# Building an antibody against a helix-turn-helix domain, one substitution at a time

The target is an HTH araC/xylS-type domain-containing protein from a Verrucomicrobiota bacterium.

Target sequence: MSPKNYINAMRLNGVHKQLRGAQPGQIRVADAANNWGFWHMGQFAADYRKLFGENPSATLGCNAQPCKPTCPFRSKCLICRA

Starting antibody, heavy and light variable domains, each numbered sequentially from its first residue: VH: QVQLVQSGAEVKKPGSSVKVSCKASGGSISDHVISWVRQAPGQGLEWMGWILLSIDGDNYAQKFQGRVIITADESSNTAYMELNSLKSEDTAVYYCAKVWTSDDDDDDDDTGSALDIWGQGTMVTVSS VL: DIVLTQTPLSLPVSLGDQASISCRSSQSLLDSDGNTYLHWYLQKPGQSPKLLIYKVSNRFSGVPDRFSGSGSGTDFTLKISRVEAEDLGVYFCSQDGPNDLTTFGAGTKLELK

Predicted starting complex, target first:
């Protein structure tokens, strides 16, 4: 395993942990990715899916609480309830 | 080998809105960043924004913030760009395009947002 | 905002000529990761743009080796070693900012004398 692949895996695990610990609407996936040093969302999402077997939005959505009447317009408040 | 096919040409009056569709085939739209780029007649290319369903994310050029809405529907495998409050200077060809991502096992190379697959373009004419 | 300035805006050539197109950025495009996200596209008349070169110097799949890209920092060049008829059209440079914010140069039209 190359040093860069190890560092990227560490960064992807950081994003994963952050998304698992947050509620939809508390953070955008892009902001979590930026926090861990990912700035190109297409490649980030592809690499994330390769490592975890799910999209980043699915990781965040599985922590959903009952949807509030007003959500940030980019948030999917009901993703994991179904 | 993804292909992008756009809706047909439209003629609109100032103050109205237009919604252009971009249907993907040969792959799922949810796996790709879809960008929208326009080109006024005889002019250069102007990036408008992108959507990526896999992160529930989008972003817009500051010039278009508040007037453009980019959406996508996974069930129809189609992205959409809606431009509101049309003016004559919005007359342009509107393109959807896909960001290229590396599927190489060697993950040492970072990728950018180069656009590898483009739709055929949709002419939108705004005239009084 | 990053501005890309292309010169010349029009480049008349004869077939077989070498052509050279410049793209100059208002600020350095060298990213903190050591990459430079500058790309080149060709738009033939009546067609959508096509990707030619990504990240300064890498030819995209199917692009002939007569196309080459070079440069660093703020100054970038696309060269065509021997212009062929299918190379005629408008060439655009572009750059990617954080979160895929993209800007384009104004274009350089490669046309016959």
């Amino acid at each position: 395993m190359s040093p860069k692949n190890y560092i990227n895996a560490m960064r992807l695990n950081g994003v994963h942990k952050q998304l698992r610990g947050a509620q939809p609407g508390q953070i955008r996936v892009a902001d979590a990715a930026n926090n861990w040093g990912f700035w190109h969302m297409g490649q980030f999402a592809a690499d994330y899916r390769k490592l975890f077997g799910e999209n980043p939005s699915a990781t965040l959505g599985c922590n959903a609480q009952p949807c509030k009447p007003t959500c940030p317009f980019r948030s999917k408040c009901l993703i994991c309830r179904a | 080998q993804v292909q992008l096919v756009q809706s047909g040409a439209e003629v609109k009056k100032p103050g109205s809105s237009v919604k252009v569709s971009c249907k993907a085939s040969g792959g799922s739209i949810s796996d790709h960043v879809i960008s929208w780029v326009r080109q006024a007649p005889g002019q250069g290319l102007e990036w408008m924004g992108w959507i990526l369903l896999s992160i529930d994310g989008d972003n817009y050029a500051q010039k278009f913030q508040g007037r453009v809405i980019i959406t996508a529907d996974e069930s129809s495998n189609t992205a959409y760009m809606e431009l509101n409050s049309l003016k004559s200077e919005d007359t342009a060809v509107y393109y959807c395009a896909k960001v290229w991502t590396s599927d190489d096992d060697d993950d040492d190379d970072d990728t950018g947002s180069a656009l590898d697959i483009w739709g055929q373009g949709t002419m939108v004419t705004v005239s009084s | 905002d990053i501005v890309l300035t292309q010169t010349p805006l029009s480049l008349p050539v004869s077939l077989g000529d070498q052509a050279s197109i410049s793209c100059r950025s208002s600020q350095s495009l060298l990213d903190s990761d050591g990459n430079t996200y500058l790309h080149w596209y060709l738009q033939k008349p009546g067609q959508s743009p096509k990707l030619l070169i990504y990240k300064v110097s890498n030819r995209f799949s199917g692009v002939p080796d007569r196309f080459s890209g070079s440069g660093s920092g703020t100054d970038f060049t696309l060269k065509i070693s021997r212009v062929e008829a299918e190379d005629l059209g408008v060439y655009f440079c572009s750059q990617d900012g954080p979160n895929d914010l993209t800007t384009f140069g104004a274009g350089t039209k490669l046309e016959l004398k």

Every structure and every outcome described here is a model's prediction; none has been measured in a laboratory.

## Heavy Asp31Thr with heavy Ile55Thr

The starting design is the first working design. Its heavy Asp31, in the first heavy CDR, only grazes target Arg49. Heavy Ile55, in the second, packs against target Val29, Met41 and Pro56. Both become threonine.

Together, the substitutions are predicted to make binding weaker, so the working design stays unchanged. Thr31 makes no lasting contact, and Thr55 keeps only Val29. Several new hydrogen bonds to target His40 form elsewhere without rescuing the variant. Threonine is smaller and more polar than isoleucine, which probably suits this greasy patch less well.

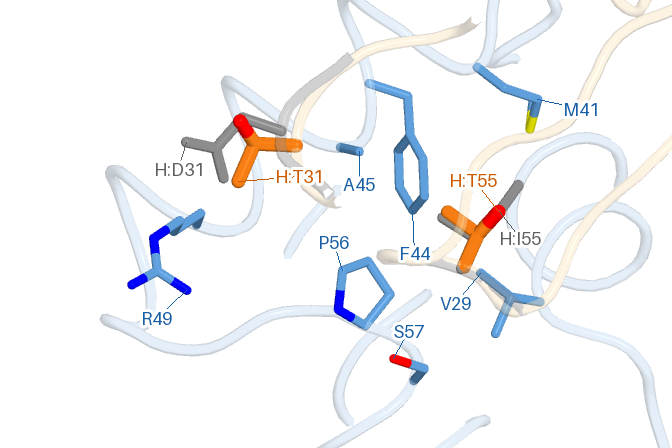
Heavy Ile55Thr and Asp31Thr near target Val29, Met41, Arg49 and Pro56, with old side chains gray, new ones orange and target residues blue. Dashes in these pictures mark polar contacts in a single prediction; the description keeps to bonds found in a majority of the models.

## Heavy Leu52Ile

Heavy Leu52, in the second heavy CDR, rests on target Met41. Isoleucine is equally hydrophobic but branches closer to the backbone.

This substitution likely makes the antibody a looser binder than the working design, which is kept. Ile52 still packs on Met41, so the listed contacts do not explain the predicted loss. The different side-chain shape may simply fit less well.

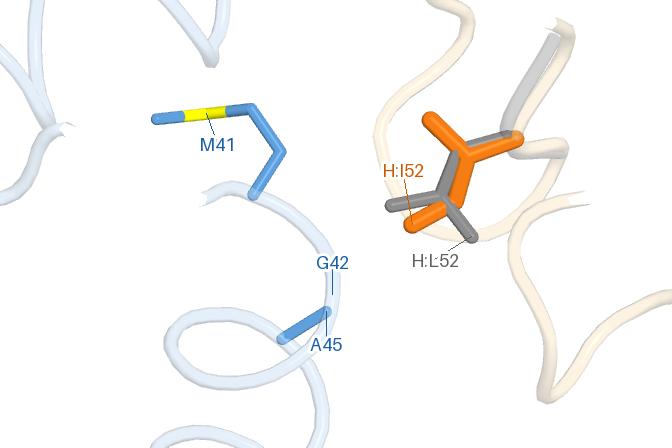
Heavy Leu52Ile beside target Met41, Gly42 and Ala45.

## Heavy Ser54Ala with heavy Asp109Pro

Heavy Ser54, in the second heavy CDR, packs on target Asn55, while its backbone hydrogen-bonds with target Ser57. Heavy Asp109, in the long third CDR, has no stable contact.

For this variant, predicted target affinity is higher than the working design's, and both substitutions are carried forward. Ala54 keeps every contact Ser54 had, which suggests the serine hydroxyl is dispensable. Pro109 now packs on target Lys4. Heavy Asp31 also gains a hydrogen bond to Asn55, and the backbone of heavy Leu53 gains one to Ser57. The pair was tried together, so neither change can claim the gain.

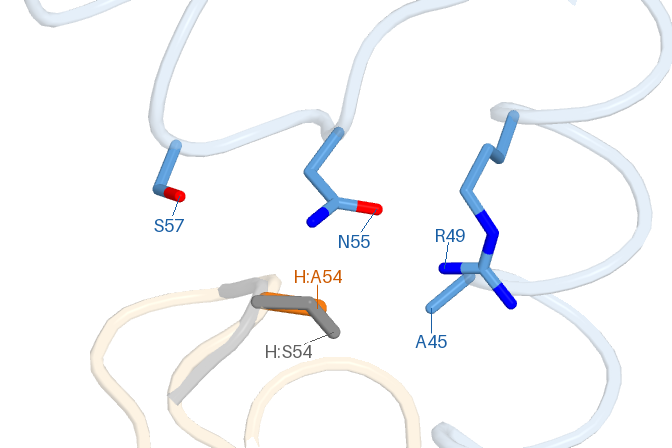
Heavy Ser54Ala near target Ala45, Arg49, Asn55 and Ser57.

## Heavy Ser30Met with heavy Ala54Val

Heavy Ser30, in the first heavy CDR, lightly brushes target Asn55. Ala54 packs on that same residue and keeps its backbone bonds to Ser57. Both substitutions add bulk.

This one gets flagged as probably much looser than the working design, and it is dropped. The model finds no placement it trusts, so the new contacts cannot be read. Either larger side chain may crowd the site; the pair does not reveal which.

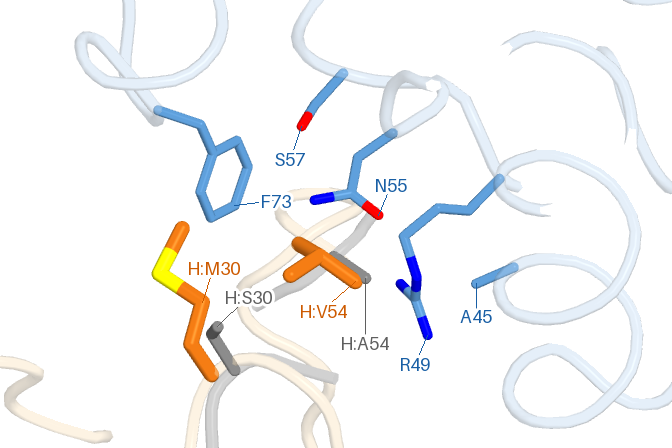
Heavy Ala54Val and Ser30Met near target Arg49, Asn55 and Ser57.

## Light Asp96Ala

Light Asp96, in the third light CDR, makes only glancing contact with target His40. Alanine removes its charge and most of its side chain.

The substitution is predicted to make binding stronger, and it joins the working design. Ala96 touches His40 just as lightly. Nearby, light Asp31 gains a hydrogen bond to His40, while heavy Asp110 stops packing there. Perhaps a charged group with so little to bond to costs more than it returns, though the contacts alone do not settle it.

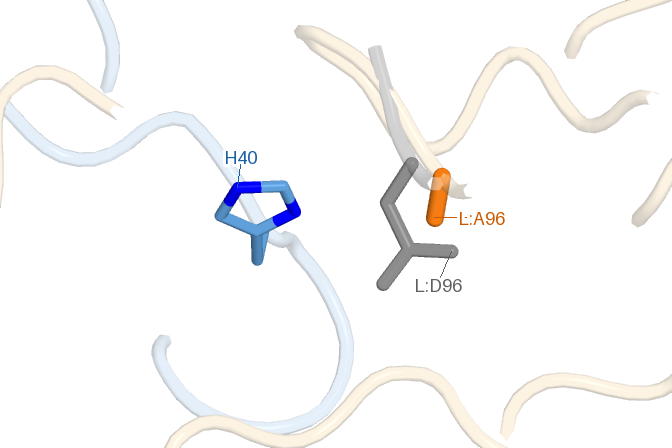
Light Asp96Ala beside target His40.

## Heavy Asp103Glu

Heavy Asp103, in the third heavy CDR, hydrogen-bonds to target Lys50 through its backbone. Glutamate keeps the negative charge on a longer side chain.

This likely leaves the antibody neither tighter nor looser than the working design, so the change is not adopted. Glu103 loses the stable contact with Lys50, yet the prediction barely moves. That bond may contribute little by itself.

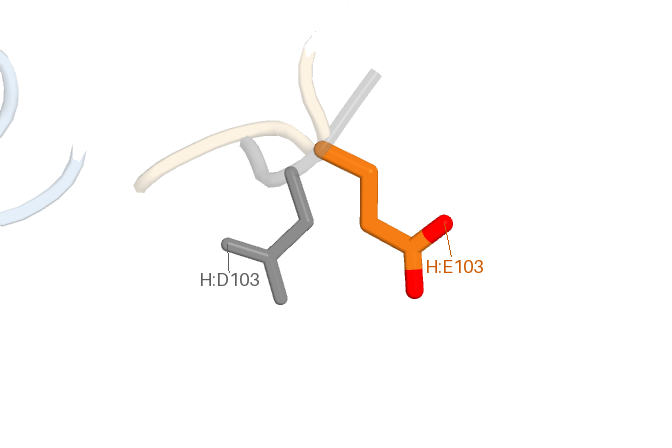
Heavy Asp103Glu, with no target residue close enough to be drawn.

## Heavy Asp31Gly with heavy Leu52Tyr

In the working design, heavy Asp31 now forms a salt bridge with target Arg49 and a hydrogen bond to Asn55. Heavy Leu52 still packs on Met41. Glycine removes one side chain; tyrosine enlarges the other.

Predicted target affinity is far lower than the working design's, and the variant is set aside. No reliable pose emerges, so its contacts stay unknown. Losing the acid opposite Arg49 and forcing a bulky ring toward Met41 are both plausible causes, but they are not separated here.

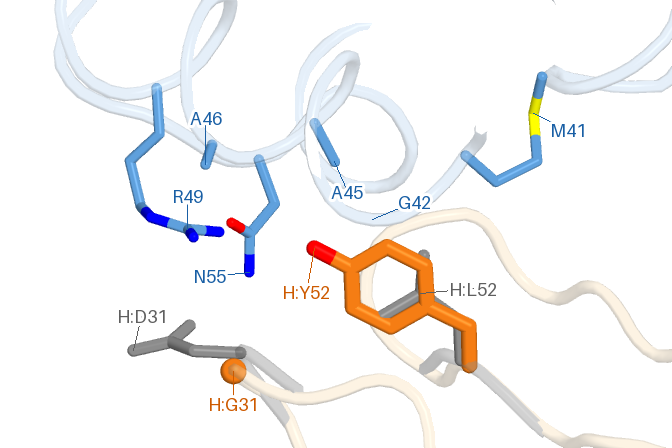
Heavy Leu52Tyr and Asp31Gly near target Met41, Arg49 and Asn55.

## Light Pro98Leu with light Asp100Leu

Both residues sit in the third light CDR. Light Pro98 packs on target Trp39. Light Asp100 packs on and hydrogen-bonds to His40, and its side chain also bonds to the backbone of Met41.

The double leucine variant is flagged as probably much looser than the working design, which carries on without it. Again, the model commits to no pose. Leucine cannot replace the hydrogen bonds of Asp100, a likely part of the problem, though the Pro98 change may matter too.

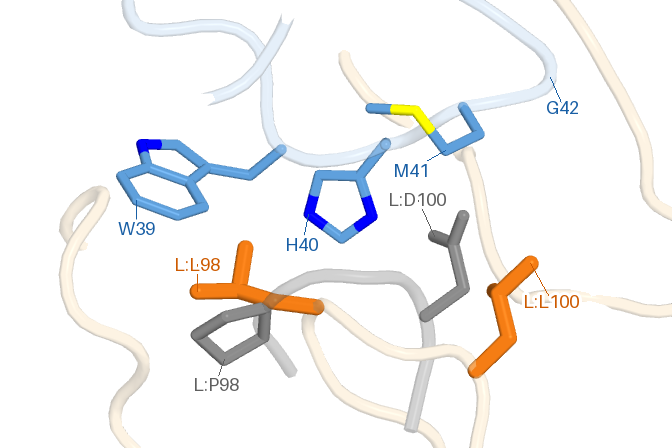
Light Asp100Leu and Pro98Leu near target Trp39, His40 and Met41.

## Light Asp33Asn

Light Asp33, in the first light CDR, has no stable target contact. Asparagine is similar in size but uncharged.

This makes predicted binding no different, and aspartate stays. Asn33 just reaches target Gly37 and Trp39. Meanwhile, the heavy Asp105 salt bridge with Lys50 and the light Asp31 bond to His40 disappear. The contacts do not clearly explain why the balance holds.

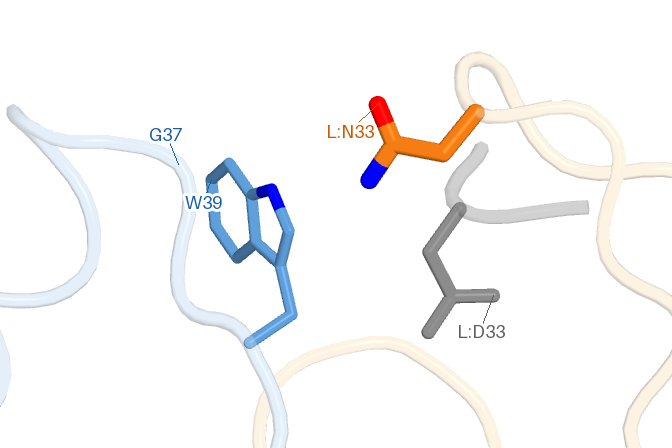
Light Asp33Asn near target Gly37 and Trp39.

## Light Ser32Arg

Light Ser32, in the first light CDR, skims target Trp39. Arginine is far longer and positively charged.

The result is likely neither a tighter nor a looser binder than the working design, so serine remains. Arg32 does pack on Trp39, but the heavy Asp105–Lys50 salt bridge, the light Asp31–His40 bond and light Asp100's packing on His40 are lost. The gain and losses may roughly cancel.

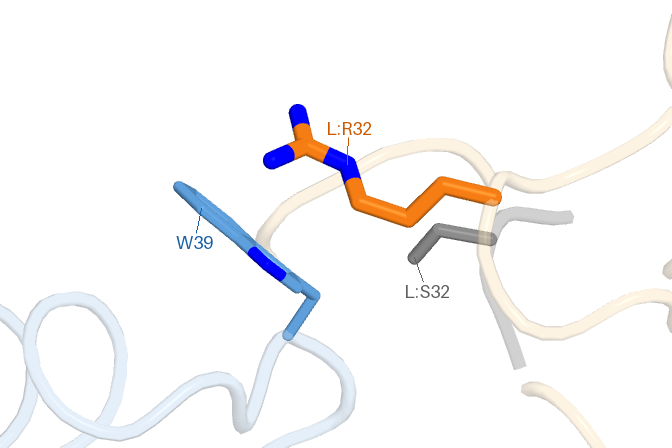
Light Ser32Arg beside target Trp39.

## Heavy Asp106Asn with light Tyr37Phe

Heavy Asp106, in the third heavy CDR, makes no stable contact. Light Tyr37, in the first light CDR, packs on target His40. Phenylalanine keeps the ring and drops the hydroxyl.

Predicted target affinity is similar to the working design's, and neither change is kept. Phe37 still packs on His40, which suggests that the ring matters more than the hydroxyl. Asn106 gains a backbone hydrogen bond to target Asn5, while light Asp31 loses its bond to His40.

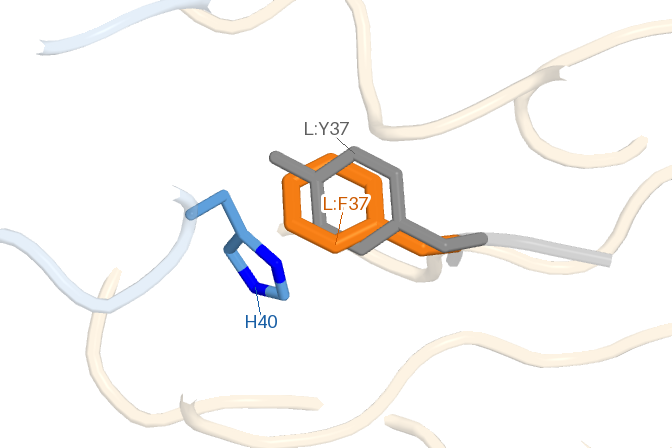
Light Tyr37Phe beside target His40.

## Heavy Val33Gln

Heavy Val33, in the first heavy CDR, barely meets target Gly42. Glutamine is longer and polar.

This substitution is flagged as probably tighter than the working design, and it is carried forward. Gln33 packs on Gly42, and its side chain hydrogen-bonds to that residue's backbone. Valine's side chain cannot form such a bond, a likely reason for the predicted gain.

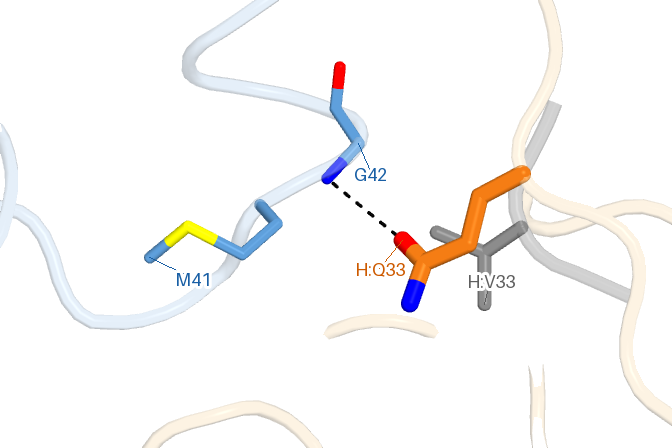
Heavy Val33Gln near target Met41 and Gly42.

## Heavy Gly112Phe with light Asn99Met

Heavy Gly112, in the third heavy CDR, grazes target His40. Light Asn99, in the third light CDR, hydrogen-bonds to target Asn34 and pairs backbone to backbone with Trp39.

Together they are predicted to make binding stronger, and both enter the working design. Met99 gives up Asn34 but keeps the backbone pairing and packs on Trp39 and Met41. Phe112 has no stable target contact. Methionine's hydrophobic contact probably helps, but the pair leaves the credit unresolved.

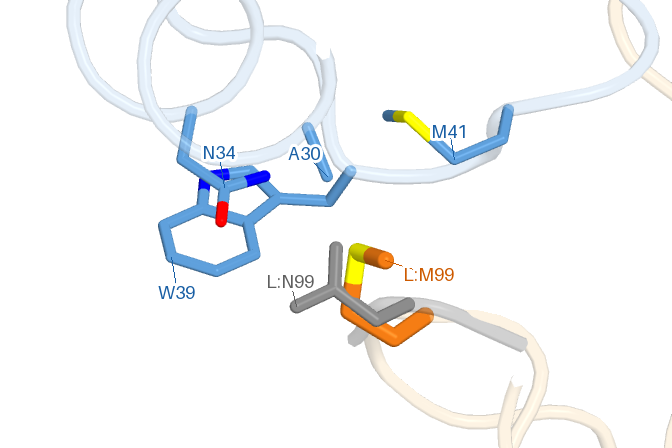
Light Asn99Met near target Asn34, Trp39 and Met41.

## Heavy Ala54Gly with light Tyr37Phe

Heavy Ala54 packs on target Asn55 and bonds to Ser57 through its backbone. Light Tyr37 packs on His40.

This pair likely makes the antibody a much looser binder than the working design, which is retained. Gly54 keeps the backbone bonds but loses the packing on Asn55; Phe37 still packs on His40. The missing methyl group and glycine's added flexibility may hurt, though the contacts lost seem small beside the predicted drop.

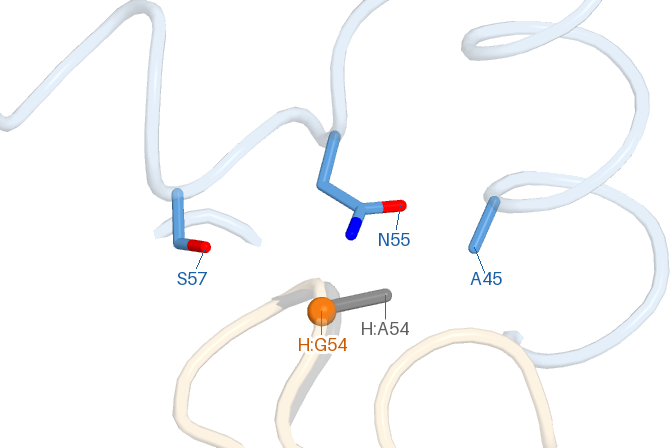
Heavy Ala54Gly near target Ala45, Asn55 and Ser57.

## Heavy Pro109Thr

Heavy Pro109, in the third heavy CDR, now packs on target Lys4, Asn5 and Asn8. Threonine is polar and less rigid.

Predicted target affinity is similar to the working design's, so proline stays. Thr109 keeps Asn8 and gains a backbone hydrogen bond to Asn5, while neighboring heavy Asp108 loses its contacts with Ser2 and Lys4. The exchange may come out nearly even.

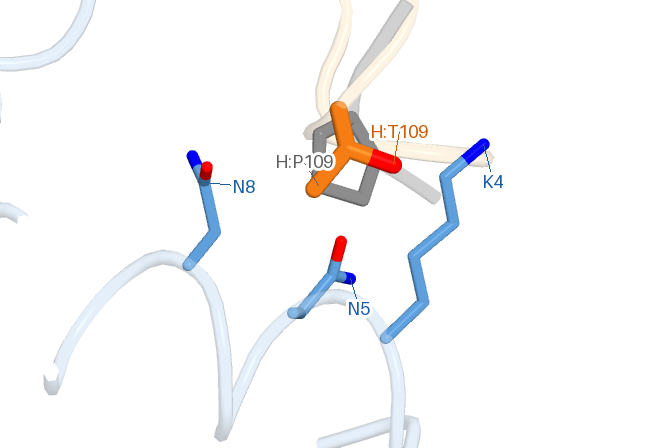
Heavy Pro109Thr near target Lys4, Asn5 and Asn8.

## The best design

The overall best is the working design carrying heavy Val33Gln, Ser54Ala, Asp109Pro and Gly112Phe, with light Asp96Ala and Asn99Met. It is predicted to bind far more tightly than the starting antibody.

Best design, heavy and light variable domains: VH: QVQLVQSGAEVKKPGSSVKVSCKASGGSISDHQISWVRQAPGQGLEWMGWILLAIDGDNYAQKFQGRVIITADESSNTAYMELNSLKSEDTAVYYCAKVWTSDDDDDDPDTFSALDIWGQGTMVTVSS VL: DIVLTQTPLSLPVSLGDQASISCRSSQSLLDSDGNTYLHWYLQKPGQSPKLLIYKVSNRFSGVPDRFSGSGSGTDFTLKISRVEAEDLGVYFCSQAGPMDLTTFGAGTKLELK

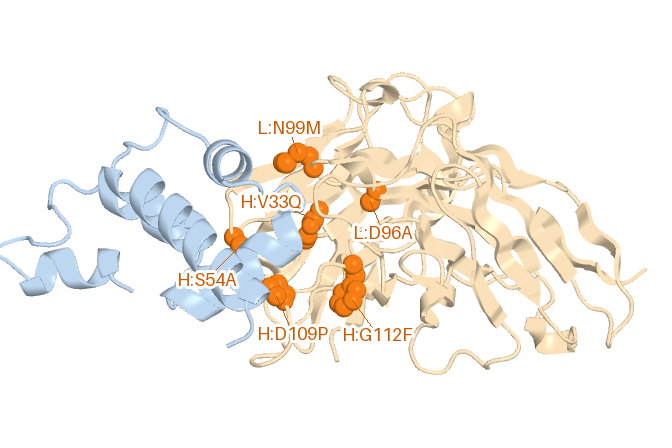
The whole complex, with the target pale blue, the antibody pale orange and the side chains that differ from the start shown as orange spheres.

## What this target wants from a binder

The predictions favor a hydrophobic second heavy CDR over target Met41: leucine at heavy 52 and isoleucine at heavy 55. Isoleucine at 52 alone is predicted to weaken binding; the evidence against tyrosine at 52 and threonine at 55 comes from paired changes. Heavy 54 appears to want alanine, since serine, valine and glycine all belong to lower-ranked designs, though always alongside another difference.

At heavy 31, an acid suits target Arg49, and both variants that remove it fare worse, again in pairs. Glutamine at heavy 33 has the clearest support: tested alone, it gains a bond to Gly42's backbone.

In the third light CDR, the predictions favor small, neutral alanine at 96 and, less certainly, methionine at 99 against Trp39 and Met41. Keeping Pro98 and Asp100 looks wise, because replacing both with leucine is predicted to be very costly. An aromatic ring at light 37 suits His40, with the hydroxyl's value unsettled.

The third heavy CDR looks more forgiving at 103 and 109, where single substitutions change little. What to avoid, on these predictions, is extra bulk around heavy 30, 52 and 54, and loss of the hydrophobic or acidic side chains that already meet a matching partner.